Reshaping a minibinder against a Rhodococcus chemotaxis protein

The target is a methyl-accepting chemotaxis protein from Rhodococcus.

Target sequence: MRGGVEGDFGRAAQQIGSAAVSAQLSLQVFADGRNTTAATDTALSDMLEEVDQAVSATADREVDTPDQGTLRAEVLQAANTVTGQIIRGRDIVAGVGEQTELTAVAAELGRTGTELLDLGDRLEAAG

Starting binder, our first template: FEFDGYTVELTDDGTITVYDEDGDVVLTIENFPADRVKLAFDDDDNVYIFLYRDGRQFYLVIAR

Co-folded model of the target and the binder:
């Protein structure tokens, strides 16, 4: 595991990416009619908490170079996207919106999550 | 795999199927090539399904 600033941002990206992919799975299962609103809400809320923790760690991490600052901003921007999509998915699960939008929300979570996981892998592999 | 009466089946095409103690399918995940799956049960009749892929943990929660 890489230490230092880039390593910390890599771990945060991986935490947010894993939460996003897990939210994708949660929404897909709900859309297929195989889970309750309550259990789905619990899963999505837990995943938002995971994202919030990674956001706080990233936002509070001091940087030593402009490139590290750009990286922090990139992670935070992606985290904001993931947060918005999980909240949108949770709203749809609660009955605000169309179920057909749920498939699109899940797809966006999967794409953004995969991009974050790839970013995290690159940051951990730098050496 | 068996977890408190539940059974999990993984296939090479990335399909994960979870069966309850009666043998009924309670969850199917497609196109997720996990290398390991673990179940955990809480006091509120939730089933946590942990999926592991490439050293990473993913999960979802379903009602028991």

Every structure and every verdict on binding here comes from computation, not from experiment.

Does predicted binding go up, go down or stay flat after the binder swaps p.Leu60Tyr/p.Val61Leu?

Prediction: Down, and sharply. In the template's seventh strand, Leu60 rests against target Leu25, while Val61 touches target Ala43 and makes a backbone hydrogen bond to target Asn35. The mutant cannot be placed on the target with confidence. Both new side chains are larger, so crowding is plausible, but we cannot blame either alone.

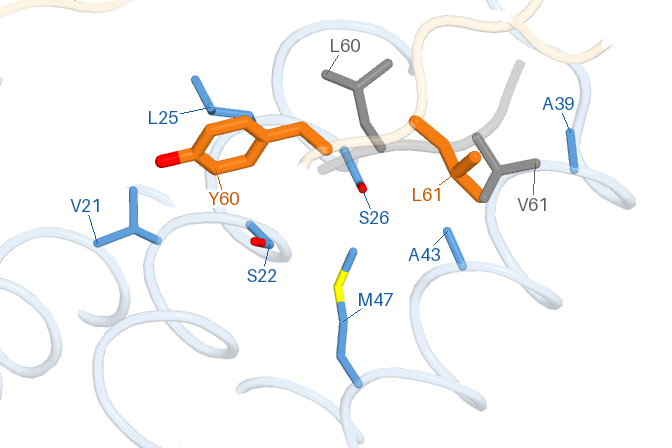
The p.Leu60Tyr/p.Val61Leu swaps, with old side chains in gray, new ones in orange, and target residues including Leu25 and Ala43 in blue. Throughout, dashed lines are the polar contacts of just the one model drawn; a bond that most other predictions lack is treated as absent in the text.

Should we expect any binding benefit from p.Phe32Ile/p.Leu60Glu?

Prediction: None, the pair is a serious liability. The binder's loop residue Phe32 and strand residue Leu60 both lean on target Leu25, and with the swaps no reliable complex emerges. Burying a charged glutamate against leucine is probably costly, though losing the aromatic ring may also matter.

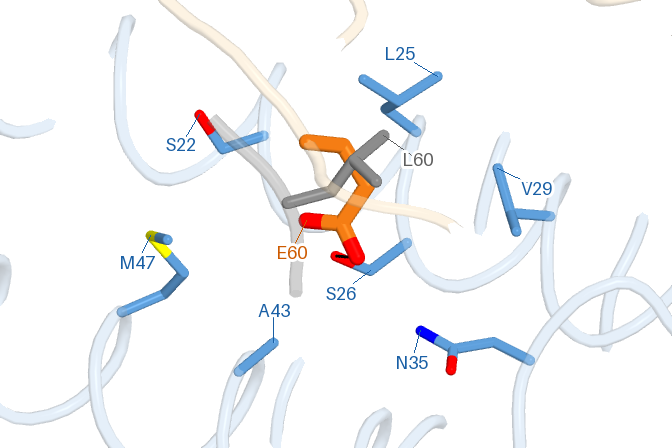
The p.Leu60Glu swap, with target Ser22, Leu25, Ser26 and Val29.

After p.Phe58Glu, does modelled binding to the target go down?

Prediction: Yes, a long way. Phe58, in the binder's seventh strand, covers Ser18, Val21 and Leu117 on the target's helices, whereas the glutamate mutant finds no convincing position. This largely nonpolar patch presumably offers a carboxylate little in return for the water it must shed.

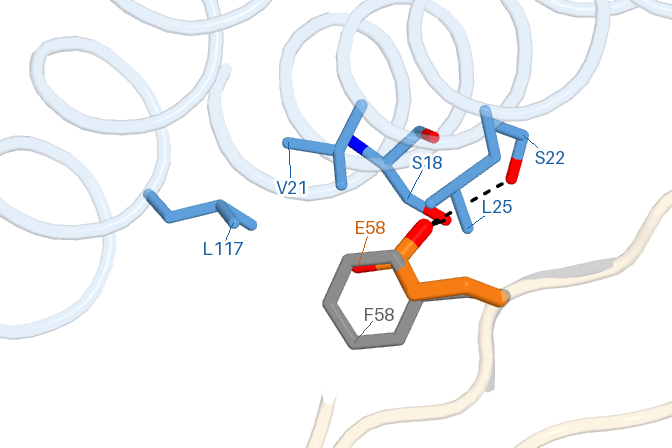
The p.Phe58Glu swap, with target Ser18, Val21 and Leu117.

Is the p.Ile29Met/p.Val61Ile mutant expected to be a better binder than the template?

Prediction: No, they are on par. In the binder's fourth strand, Met29 settles against target Leu25, which Ile29 only grazes. Binder Ile61 keeps valine's contacts with target Asn35 and Ala43 and adds target Thr42. Elsewhere, binder Arg56 gains a hydrogen bond to the backbone of target Leu117, while binder Leu27 loses its packing against target Val29. Gains and losses may cancel, and the template stays.

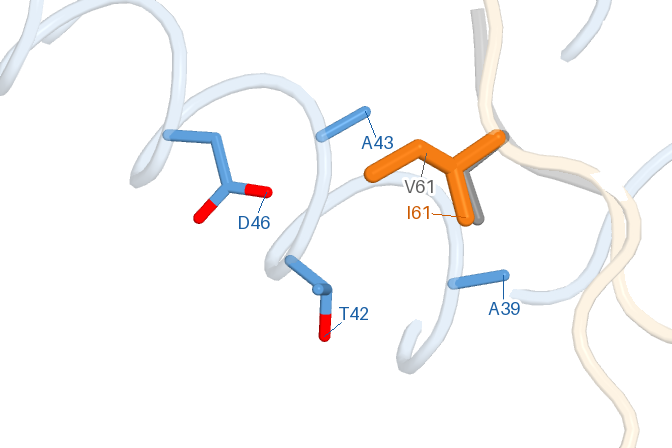
The p.Val61Ile swap, with target Ala39, Thr42, Ala43 and Asp46.

Is p.Phe32Tyr harmful or helpful to the modelled complex?

Prediction: Harmful. Either ring in this binder loop lies against target Leu25. The mutant even gains packing between binder Tyr48 and target Asp46, and a salt bridge between binder Arg56 and target Asp118, so the contacts do not explain the decline. Perhaps the added hydroxyl sits poorly in nonpolar surroundings.

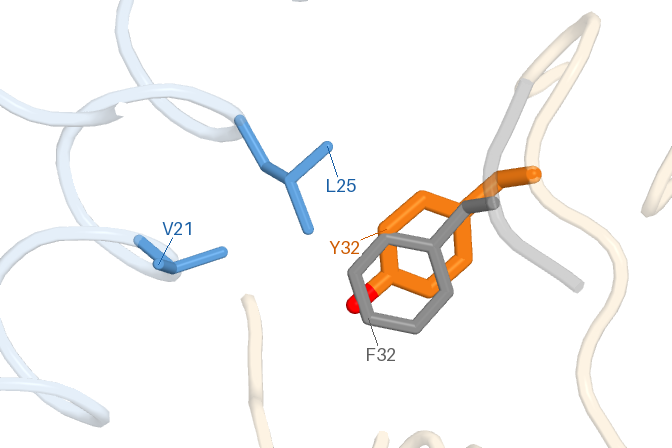
The p.Phe32Tyr swap, with target Val21 and Leu25.

Up, down or flat: where does computed binding go after p.Leu60Val/p.Ala63Pro?

Prediction: Up, and this mutant becomes the template. The binder's smaller Val60 still meets target Leu25. Further along the strand, Pro63 trades alanine's backbone hydrogen bond to target Asn35 for packing against target Thr36, and binder Ile62 stops resting on that asparagine. Valine favors strands and proline restricts the backbone, so the segment may hold its shape better, although we cannot divide the credit.

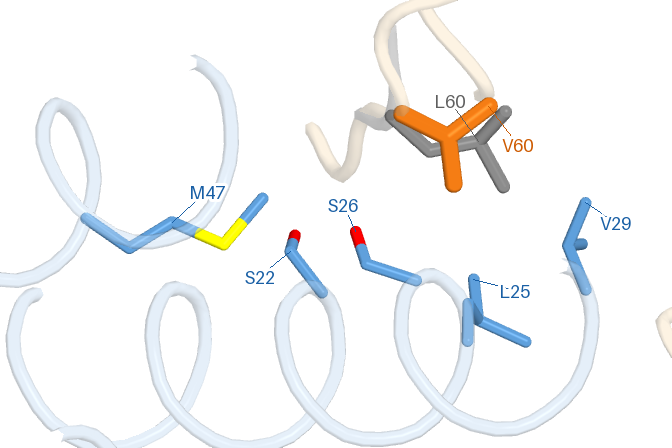
The p.Leu60Val swap, with target Ser22, Leu25, Ser26 and Val29.

Is there any predicted binding benefit from p.Arg56Lys/p.Tyr59Asn?

Prediction: None, it is a liability. In the binder's seventh strand, Lys56 preserves arginine's contact with target Leu117 and salt bridge to target Asp121, and also reaches target Gln14. Binder Asn59 keeps the backbone hydrogen bond to target Ser22, but loses tyrosine's packing across target Asp46, Met47 and Glu50, along with a hydrogen bond to that glutamate. The missing tyrosine seems the likelier cause, but neither swap is tested alone.

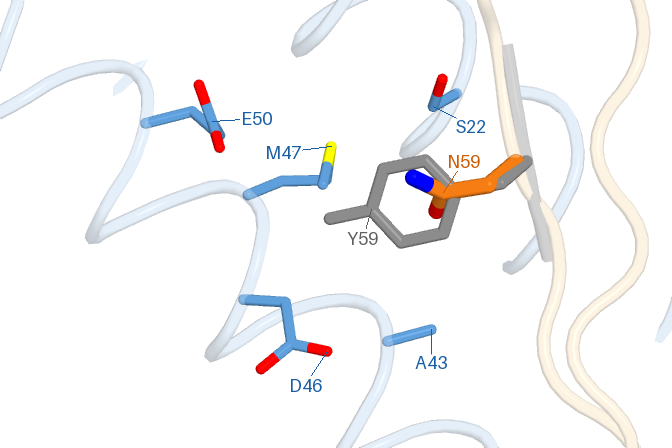
The p.Tyr59Asn swap, with target Ser22, Asp46, Met47 and Glu50.

Does predicted binding fall after p.Asn46Gln/p.Phe58Ser?

Prediction: Yes, steeply. In the template, Asn46 of the sixth strand only brushes target Thr42, while Phe58 spans target Ser18, Val21 and Leu117. The mutant has no dependable bound arrangement. Serine is probably too small and polar to replace the ring, which agrees with the glutamate result, though Gln46 may contribute.

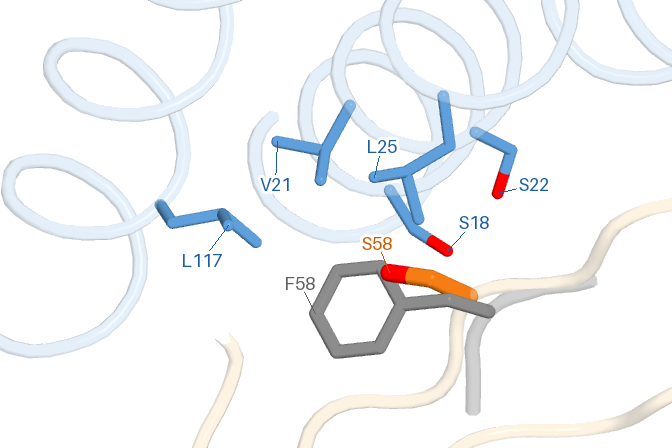
The p.Phe58Ser swap, with target Ser18, Val21 and Leu117.

Would you expect p.Thr17Ile/p.Val25Glu to make a better binder than the template?

Prediction: Yes, it is the better binder, and both swaps carry forward. Position 17, in the binder's third strand, has no lasting target contact before or after. In a binder loop, Val25 skims target Arg34, while Glu25 makes no consistent contact in this model. The contacts leave the gain unexplained, though isoleucine might steady its strand and glutamate might feel the arginine's positive charge.

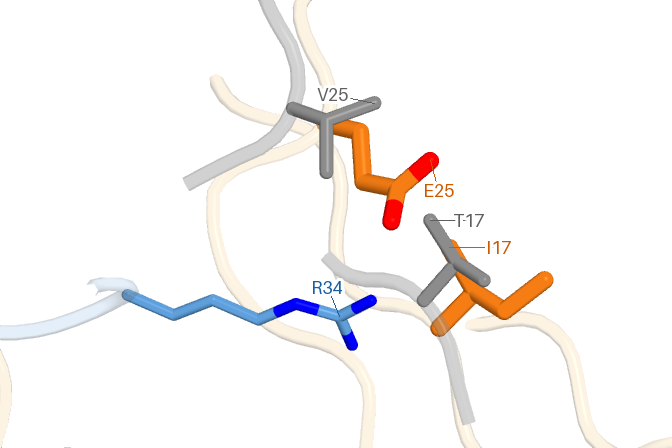
The p.Thr17Ile/p.Val25Glu swaps, with target Arg34.

Does p.Thr28Val harm or help the predicted complex?

Prediction: Neither, it is roughly neutral. Thr28, in the binder's fourth strand, hydrogen bonds to target Arg34 through both backbone and side chain. Valine has a similar shape without the hydroxyl, and nestles against that arginine instead. The exchange appears even, so the template keeps threonine.

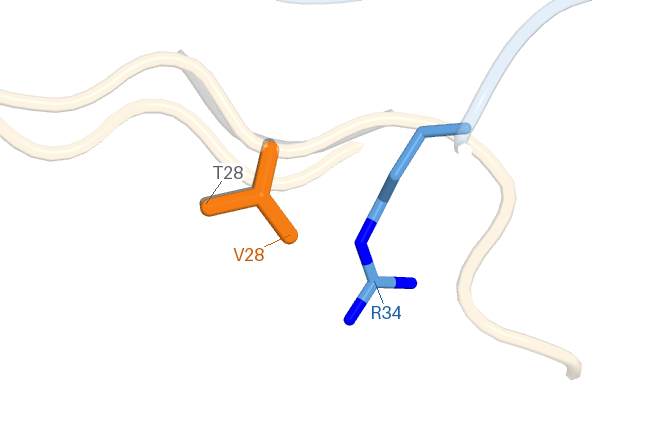
The p.Thr28Val swap, with target Arg34.

Is modelled binding up, down or flat after p.Asn46Leu?

Prediction: Flat. Binder Asn46 grazes target Thr42, and leucine grazes both that residue and target Ala39. Such glancing contact probably buries too little surface to reward a nonpolar side chain, and the swap is left behind.

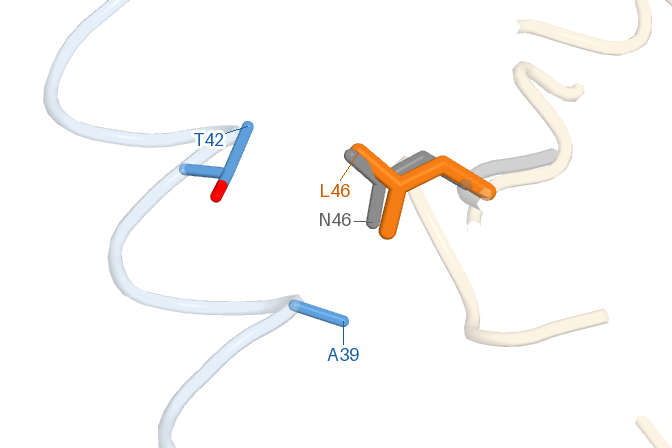
The p.Asn46Leu swap, with target Ala39 and Thr42.

Does p.Ile49Val bring any computed binding benefit?

Prediction: Yes, a benefit, and the mutant is our new template. Neither isoleucine nor valine at this position in the binder's sixth strand stays in touch with the target, so contacts give no explanation. Trimming one carbon may adjust how the binder packs internally and presents its strands.

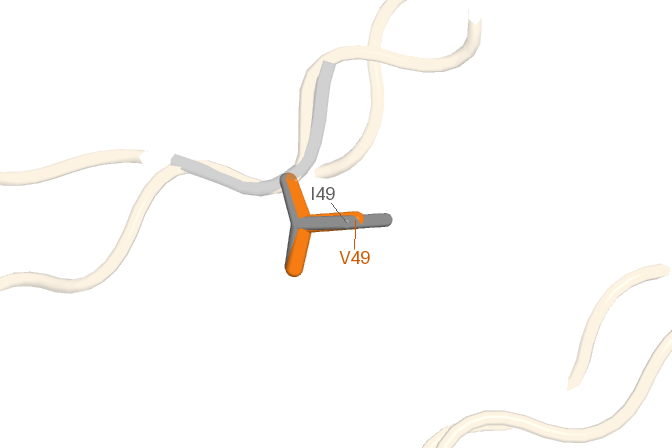
The p.Ile49Val swap, with no target residue near enough to be drawn.

With Val49 now in the template, does predicted binding go down after p.Thr28Val?

Prediction: No, it stays level. Here binder Thr28 only brushes target Val29 and Arg34, and valine sits more snugly against the arginine. The closer contact apparently adds little, and threonine remains.

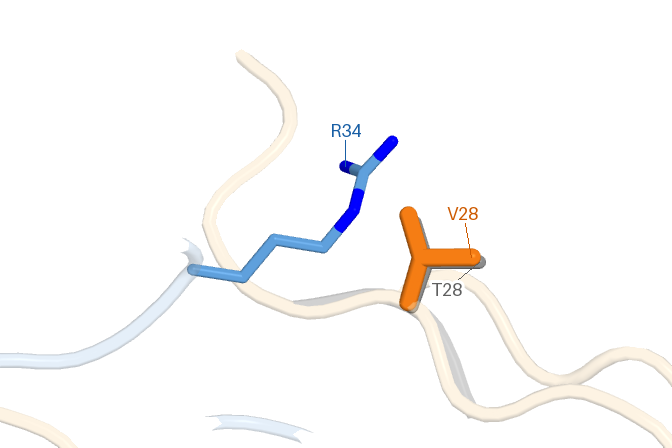
The p.Thr28Val swap in the Val49 template, with target Arg34.

Is the p.Asn46Lys/p.Pro63Gln mutant predicted to bind better than the template?

Prediction: No, it is a much poorer binder. Binder Lys46 presses against target Thr42, which asparagine hardly reaches. Meanwhile, binder Gln63 replaces proline's packing against target Thr36 with faint touches on target Asn35, Thr36 and Ala39. Losing proline may loosen the end of the strand, but the new positive charge could also be responsible.

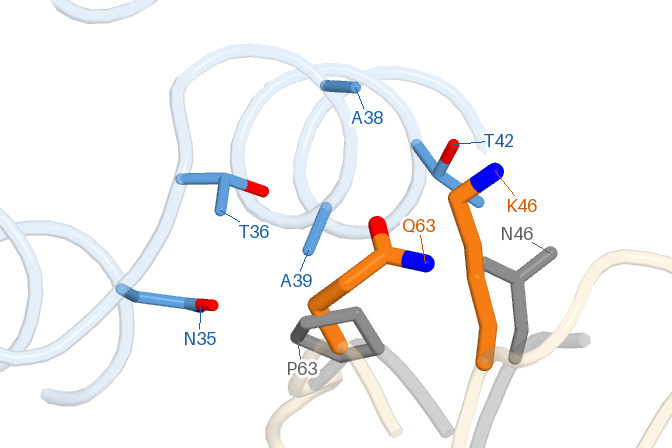
The p.Asn46Lys/p.Pro63Gln swaps, with target Asn35, Thr36, Ala39 and Thr42.

Is p.Asn46Ser harmful or helpful to the computed complex?

Prediction: Harmful. The binder's light touch on target Thr42 fades with the shorter serine. So small a contact hardly explains the result, but since leucine is tolerated, the position may need a side chain of roughly asparagine's size more than it needs polarity.

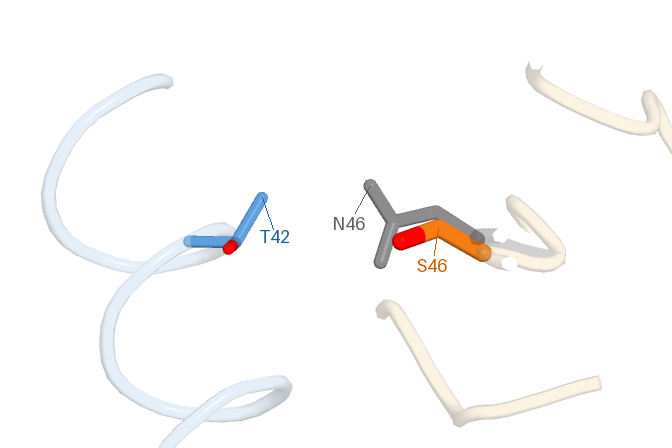
The p.Asn46Ser swap, with target Thr42.

Does the combination p.Thr28Val/p.Asn46Leu send predicted binding up, send it down or leave it flat?

Prediction: Flat. Binder Val28 lies against target Arg34 and binder Leu46 against target Thr42, where the template's residues make only fleeting contact. Swaps that are neutral separately are also neutral together here, and the template is unchanged.

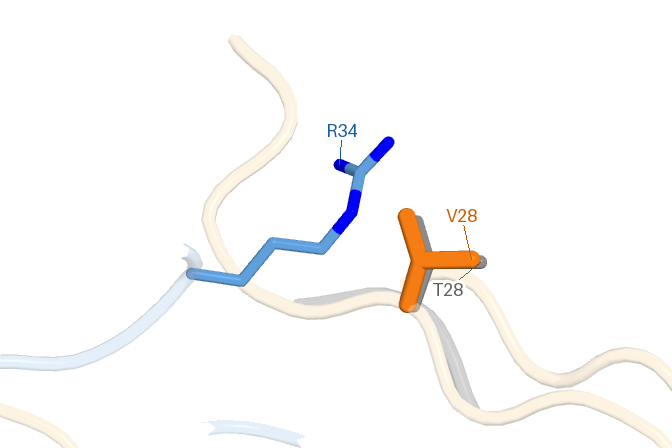
The p.Thr28Val swap of this double mutant, with target Arg34.

Can we expect any binding benefit from p.Val47Ile/p.Gln57Arg?

Prediction: No benefit, no harm. Position 47, in the binder's sixth strand, has no regular target contact with either side chain. In its seventh strand, Arg57 skims target Ser18 just as glutamine does. Binder Pro63 loses its packing against target Thr36 without an evident net cost, suggesting that this contact is not essential. Neither swap is kept.

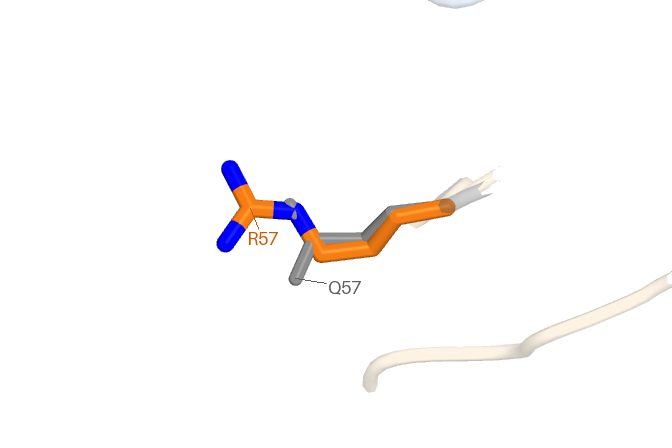
The p.Gln57Arg swap, with no target residue near enough to be drawn.

The best design overall carries p.Thr17Ile/p.Val25Glu/p.Ile49Val/p.Leu60Val/p.Ala63Pro. It is predicted to bind far better than the starting binder, and its interface is modelled with confidence. In this model, binder Glu25 does form a salt bridge with target Arg34, and binder Tyr48 hydrogen bonds to target Asp46.

Final binder: FEFDGYTVELTDDGTIIVYDEDGDEVLTIENFPADRVKLAFDDDDNVYVFLYRDGRQFYVVIPR

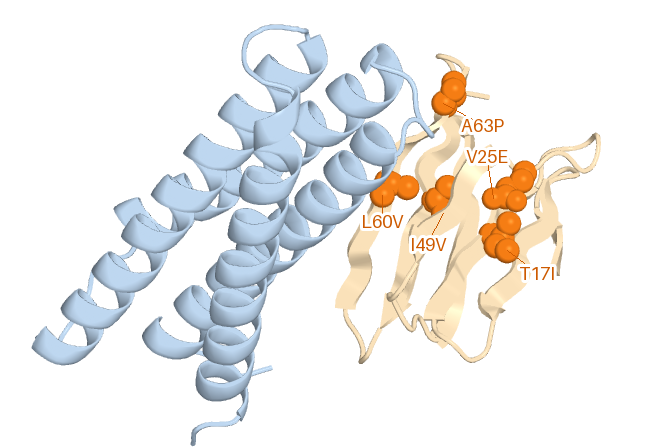
The whole final complex, with the target in pale blue, the binder in pale orange and the side chains that differ from the start as orange spheres.

What, then, does this target want from a binder? The predictions favor a strand laid against its helices, held by backbone hydrogen bonds from binder Tyr59 to target Ser22 and from binder Val61 to target Asn35. On that strand, they favor the nonpolar ring of Phe58 over target Val21 and Leu117, tyrosine at 59 reaching target Asp46, Met47 and Glu50, and a positive charge at 56 beside target Asp121. Compact Val60 and rigid Pro63 are favored as a pair, with a branched nonpolar residue at 61 over target Ala43. Binder Phe32 and Leu27 complete the nonpolar cover of target Leu25 and Val29.

Away from that strand, the predictions favor binder Ile17 together with Glu25, and Val49 on its own merit, so positions with little or no target contact deserve attention. Extra packing at binder positions 28 and 46 earns no predicted gain.

The clearest things to avoid in the binder, because each is predicted to hurt as a single swap, are glutamate at 58, tyrosine at 32 and serine at 46. With less certainty, the double mutants also argue against serine at 58, a short side chain at 59, a bulky or charged one at 60, and glutamine in place of Pro63.